Mutating a minibinder against a bacterial short chain dehydrogenase

The target is a short chain dehydrogenase from bacteria, possibly just one domain of the enzyme. The site combines a helical face, the edge of a strand and neighbouring loops.

Target sequence: MVGLTKSAALEYARKGIRVNAVCPGVIRTAMTERAVAQRPEREAFINNLHPMGRIGEPDEIAATALWLCSPAASFITGQALAVDGGMLAR

The 65-residue starting binder: GPPLPGTVFVRDPLGNRVRFTPSTSYEEAKRRIVELLRAMYEDLEKKGIPYDPRKNPLPVVDVNR

This is the structural model for those sequences.
């Protein structure tokens, strides 16, 4: 996925098309809720995978994706941006 | 929220996508991306693909002039 992001960004750069990716950490979905149901130590473990001490919300990922699509990010292309509460930084 | 540029596509690694135009409101675009994310994670669970944040990127494509 990340290599495809870079290749597509390079292919389309002269055409004014930017290509980026977001890489979320664990986010609150029905899947995550099932994975921690009635397992408080599992929930704590998953929260602590993130230096911020919590999982993310789907809205947090979506807002970042939309920002990358906006004119504010006009010089950003070919990037895979971690939106993961610091998980990949450690 | 910030204005959307021209036509925008957001896709998941499974090939599902949502499309926005300059007339799509920020809140509607956000809602559609949230629904795409939820659908992606449900589909990964159905396929028995282990959850791995490093392997689940959500591609963003800005289709401009």
């Amino acid at each position: 996925m990340v290599g495809l992001t870079k290749s597509a960004a390079l292919e389309y750069a002269r055409k004014g098309i930017r290509v980026n990716a977001v890489c979320p950490g664990v986010i609150r979905t029905a899947m995550t809720e099932r994975a921690v149901a009635q397992r408080p130590e599992r929930e704590a473990f998953i929260n602590n995978l993130h230096p911020m001490g919590r999982i993310g919300e789907p809205d947090e990922i979506a807002a970042t994706a939309l920002w990358l699509c906006s004119p504010a990010a006009s010089f950003i292309t070919g990037q895979a941006l971690a939106v993961d509460g610091g998980m990949l930084a450690r | 929220g910030p204005p959307l540029p021209g036509t925008v596509f957001v896709r998941d690694p499974l090939g599902n996508r949502v499309r926005f135009t300059p007339s799509t409101s920020y809140e509607e675009a956000k809602r559609r991306i949230v629904e795409l994310l939820r659908a992606m994670y449900e589909d990964l669970e159905k396929k028995g693909i282990p959850y791995d944040p490093r392997k689940n990127p959500l591609p963003v494509v800005d289709v401009n002039r």

At the outset, the binder's first helix lies across target P58, A62 and L66, while its third strand pairs with target R18 to V22. Each mutant is made from the working design, the best so far, and compared with it. All structures and binding effects here come from computation, not measurement.

1. P53W leaves predicted binding about the same. The proline in this binder loop rests against target G25 and M87. Tryptophan keeps both and adds target V26 and L88, while binder P57 reaches target C23. The extra nonpolar contact brings no clear benefit, and proline stays.

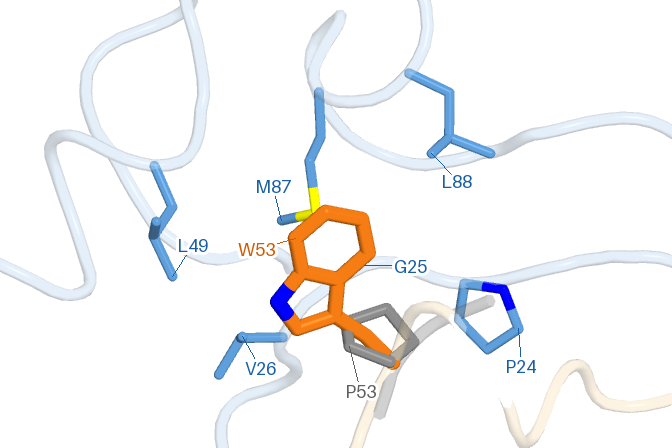
P53W, with the old side chain gray, the new one orange, and target residues including G25, V26, M87 and L88 blue. Here and below, any dashes link polar atoms that lie close in one sampled model; the description keeps to bonds found in a majority of the models.

2. K30V is a poorer predicted binder. The lysine, in the binder's first helix, lies against target L66; the mutant cannot be placed reliably on the target. Valine is shorter and less suited to helices, so it may cover L66 poorly or unsettle the helix. Lysine is retained.

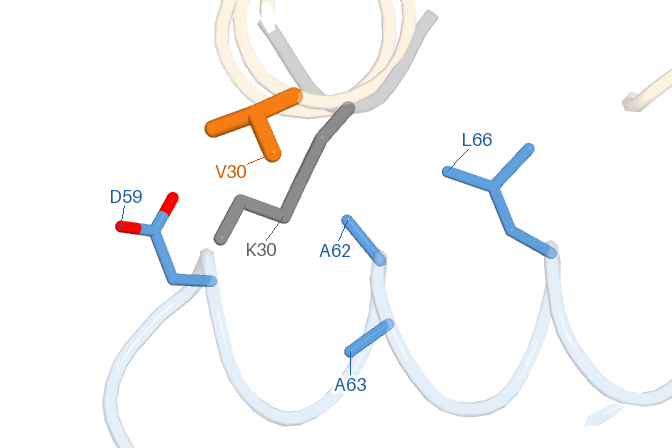
K30V laid onto the earlier design's pose, beside target D59, A62, A63 and L66.

3. R65K makes little difference to the score. The binder's terminal arginine only grazes target K15 and G16, and lysine makes no consistent contact. Binder P59 also loses target M1. Exchanging positive side chains at the fringe seems unimportant, and the working design is unchanged.

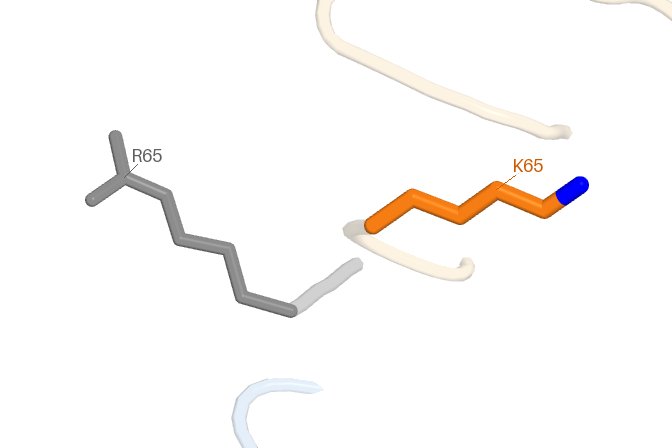
R65K, with the old binder laid onto the new pose and no target residue close enough to draw.

4. With V60A, predicted binding is weaker. This valine in the binder's third strand forms a backbone hydrogen bond with target N20 and sits against target A65. The mutant has no dependable pose. Alanine has the same backbone groups, so the likely causes are its smaller nonpolar surface and lower strand preference. Valine stays.

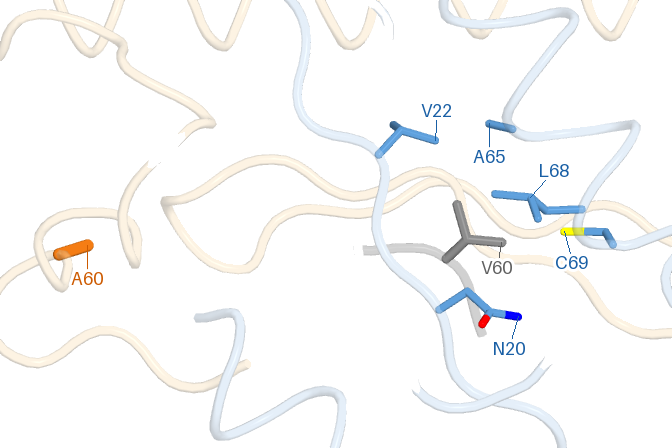
V60A laid onto the earlier design's pose, near target N20, V22, A65, L68 and C69.

5. E45L with V61I is neither superior nor inferior by the score. In the binder helix, leucine keeps the glutamate's contact with target M31 but cannot form its salt bridge to target R34. Binder E42 loses its bridge to R34 too. In the strand, isoleucine meets target V19 just as valine does. The salt bridges look dispensable, although the two mutations could offset each other. Neither is kept.

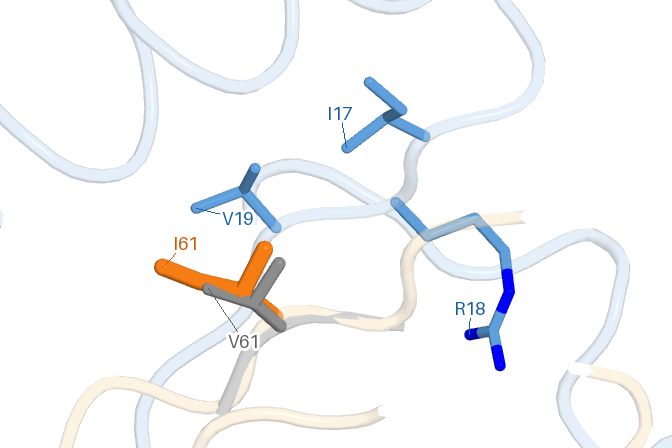
V61I beside target I17, R18 and V19.

6. P53F with P59L is a far better predicted binder. In the binder loop, phenylalanine only brushes target C23, P24 and G25, giving up the proline's contact with target M87. In the strand, leucine trades the proline's contact with target M1 for target T5 and V19. Replacing proline also restores a backbone NH, which may help the strand form, but neither mutation is tested alone. The pair enters the working design.

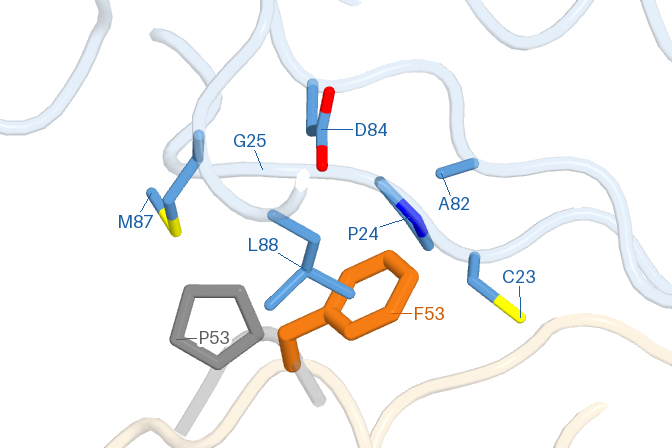
P53F among target residues including C23, P24, G25 and M87.

7. L37F with D62N is inferior by the score. In the binder helix, leucine contacts target P58 and I61, whereas the larger phenylalanine meets target P24 and I27 instead. In the strand, aspartate has a backbone hydrogen bond and a salt bridge to target R18, plus contact with target C69; neutral asparagine scarcely reaches target R18 and V19. Either change could be responsible, and both are dropped.

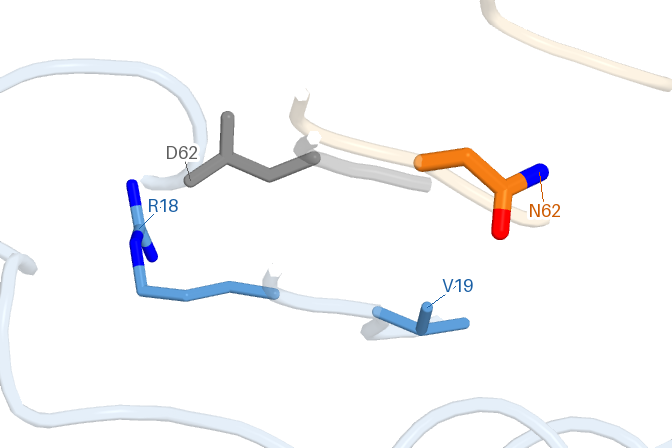
D62N near target R18 and V19, with the old binder laid onto the new pose.

8. L58K gives stronger predicted binding. The leucine, just before the binder's third strand, makes a backbone hydrogen bond with target V22. Lysine instead lays its long side chain against target M1, V2 and C23, and binder F53 gains target R42 and I46. Binder V60 loses its hydrogen bond to target N20, which now pairs with binder V61. The strand appears to have slipped by one residue, so the gain may reflect this rearrangement as much as the lysine's own contacts. L58K is carried forward.

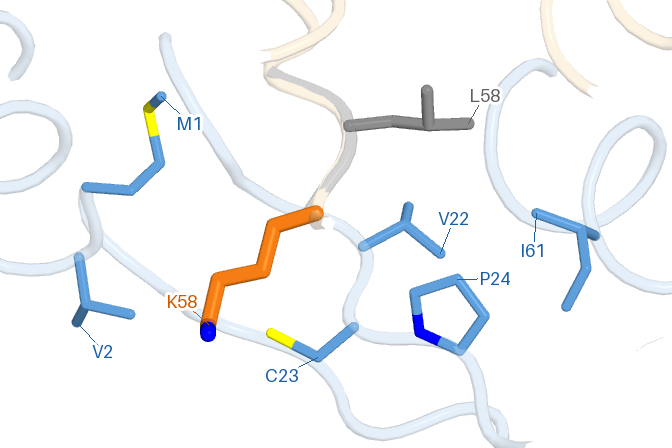
L58K beside target M1, V2, V22 and C23.

9. F53W with V61Q is a much poorer predicted binder, and its pose differs. Binder F53 lies among target V26, A35, R42 and I46; tryptophan instead hydrogen bonds to the backbone of target P24 and contacts target G25, M87 and L88. Binder V61 pairs with target N20 and sits against target A65 and C69, but glutamine merely skims target M1. A polar side chain plausibly suits that nonpolar patch badly, though tryptophan may share the blame. The working design stands.

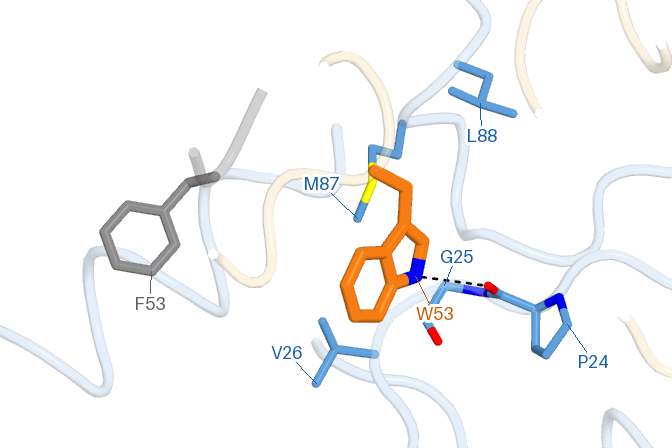
F53W near target P24, G25, V26, M87 and L88, with the old binder laid onto the new pose.

10. For L4I, predicted binding is essentially unchanged. This leucine near the binder's N terminus has only glancing contact with target L66 and C69, and isoleucine has none that persists. Elsewhere, binder F20 gains target L66 while binder V61 loses target C69. The position seems peripheral, and leucine remains.

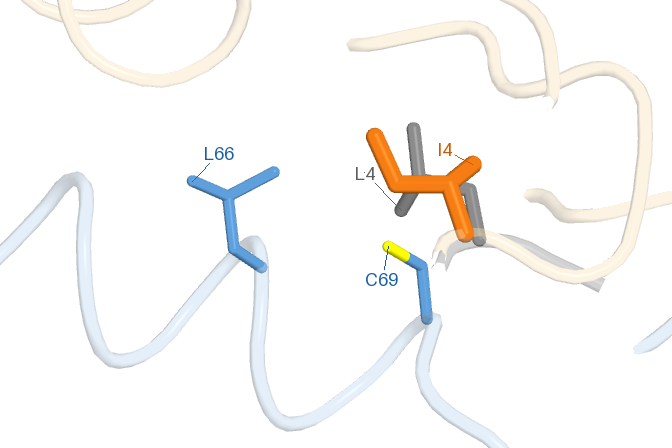
L4I near target L66 and C69.

11. D62S is superior by the score. In the shifted binder strand, this aspartate touches target V19 and no longer forms a salt bridge with target R18. Serine keeps the V19 contact, and neighbouring binder V61 gains side-chain contacts with target N20 and L68. A small, uncharged residue may let the strand settle closer. Serine joins the working design.

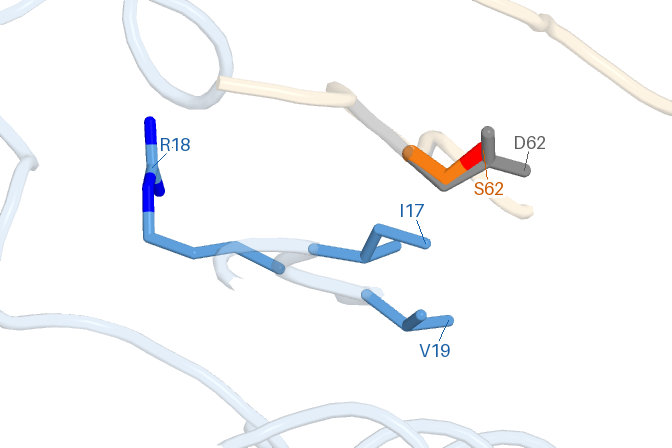
D62S beside target I17, R18 and V19.

12. K58L with V63I makes predicted binding much weaker and shifts the pose. In the binder loop, leucine gives up the lysine's contacts with target V2 and C23 and resumes the backbone hydrogen bond with target V22. In the strand, valine pairs with target R18 and touches target C69, whereas isoleucine contacts only target I17. This suggests a return toward the earlier strand alignment, though the two mutations cannot be separated. Both are discarded.

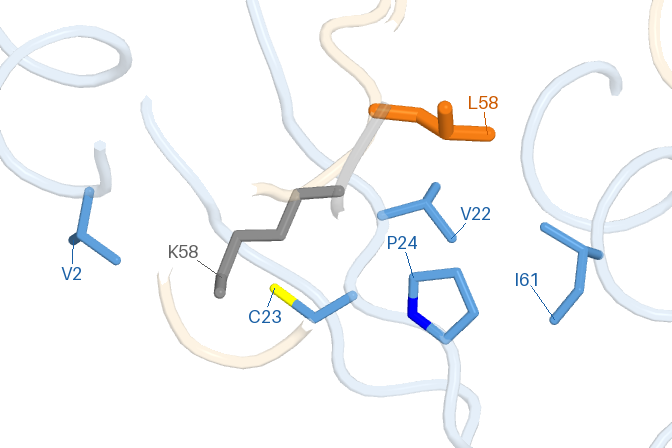
K58L beside target V2, V22 and C23.

13. L4A with S62N is a poorer predicted binder. Alanine loses the faint contact that binder L4 makes with target L66. Asparagine, like serine, touches target V19, but binder V61 loses its side-chain contacts with target N20 and L68. That fits a preference for a small residue at binder position 62, without excluding an effect of L4A. Neither is adopted.

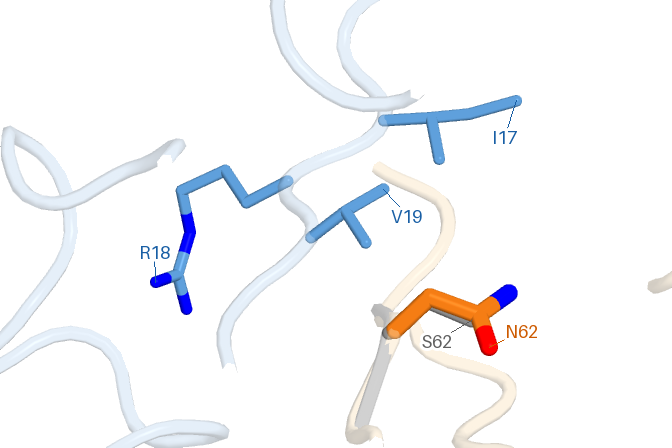
S62N beside target I17, R18 and V19.

14. By the score, L59G is far inferior. Binder L59 now supplies the backbone hydrogen bond to target V22, while glycine makes only slight contact with target M1 and V22. Binder F53, N56 and K58 also lose target I46, G25 and V2, respectively. Glycine's flexibility probably frays the strand and loosens the preceding loop. Leucine is kept.

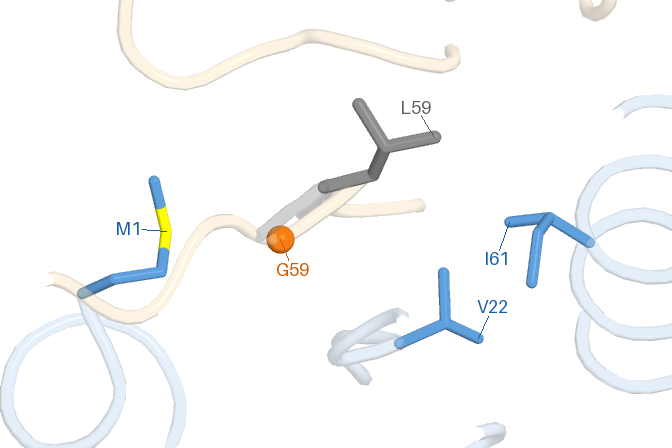
L59G near target M1, V22 and I61.

15. Predicted binding is far weaker for N56P with V61F. In the binder loop, proline loses the asparagine's contact with target G25 and just grazes target C23 and P24. In the strand, phenylalanine preserves the valine's hydrogen bond to target N20 and contacts with target A65 and C69, but exchanges side-chain contacts with target N20 and L68 for target V22. The ring may be too bulky, or proline may distort the loop. Neither mutation is retained.

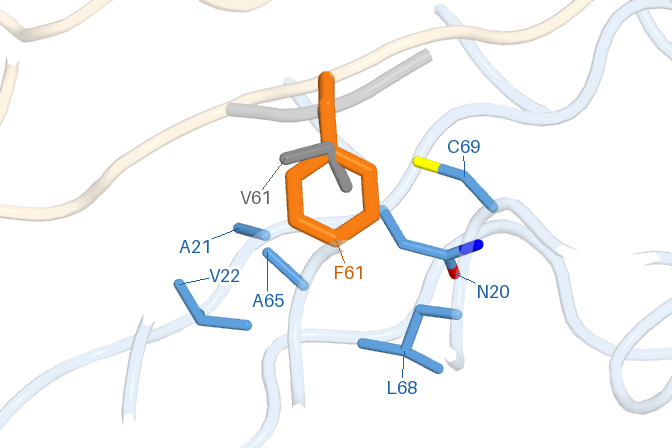
V61F among target N20, V22, A65, L68 and C69.

16. I33G is a far poorer predicted binder. The isoleucine in the binder helix covers target A62 and L66, while glycine hardly reaches A62. Binder Y51 also loses target M31 and T32. Removing the side chain probably leaves a gap in the nonpolar interface and weakens the helix. Isoleucine stays.

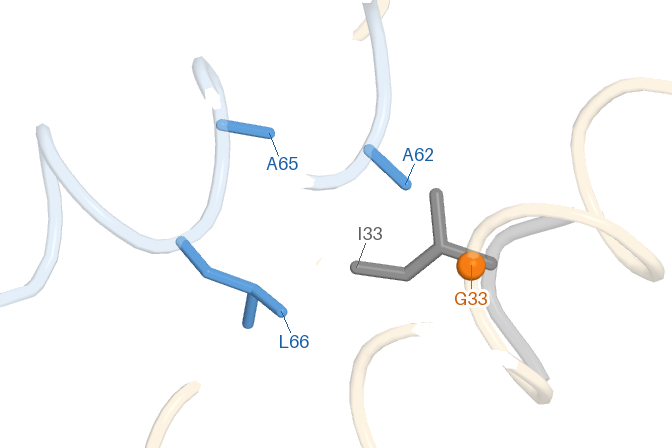
I33G beside target A62, A65 and L66.

The best design overall is mutant 11, carrying P53F, L58K, P59L and D62S. It is a far better predicted binder than the start, and its interface is modelled with confidence.

Final sequence: GPPLPGTVFVRDPLGNRVRFTPSTSYEEAKRRIVELLRAMYEDLEKKGIPYDFRKNPKLVVSVNR

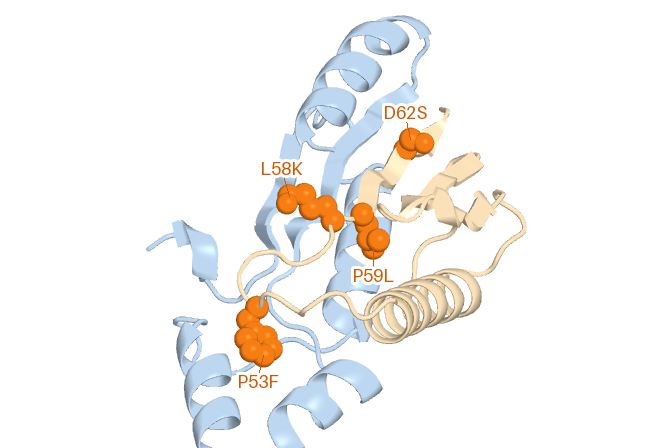
The final complex, with the target pale blue, the binder pale orange and side chains that differ from the start as orange spheres.

For this target, the predictions favor a binder that joins a nonpolar helix face to a paired strand. The helix needs a substantial hydrophobic side chain at binder position 33, over target A62 and L66, with K30 alongside and L37 against target P58 and I61. The strand pairs binder L59, V61 and V63 with target V22, N20 and R18. Valine at binder position 61 suits the patch around target A65, L68 and C69, and small, neutral serine is preferred at 62. In the preceding binder loop, lysine at 58 reaches target V2 and C23, and phenylalanine at 53 meets target V26, R42 and I46, although its separate contribution is untested.

The predictions argue against glycine at binder positions 33 and 59, valine at 30, and trimming a strand valine that faces target A65 to alanine. Polar or bulky replacements at binder position 61 also look unfavorable, on evidence from double mutants only. Conservative swaps at the binder's ends offer little.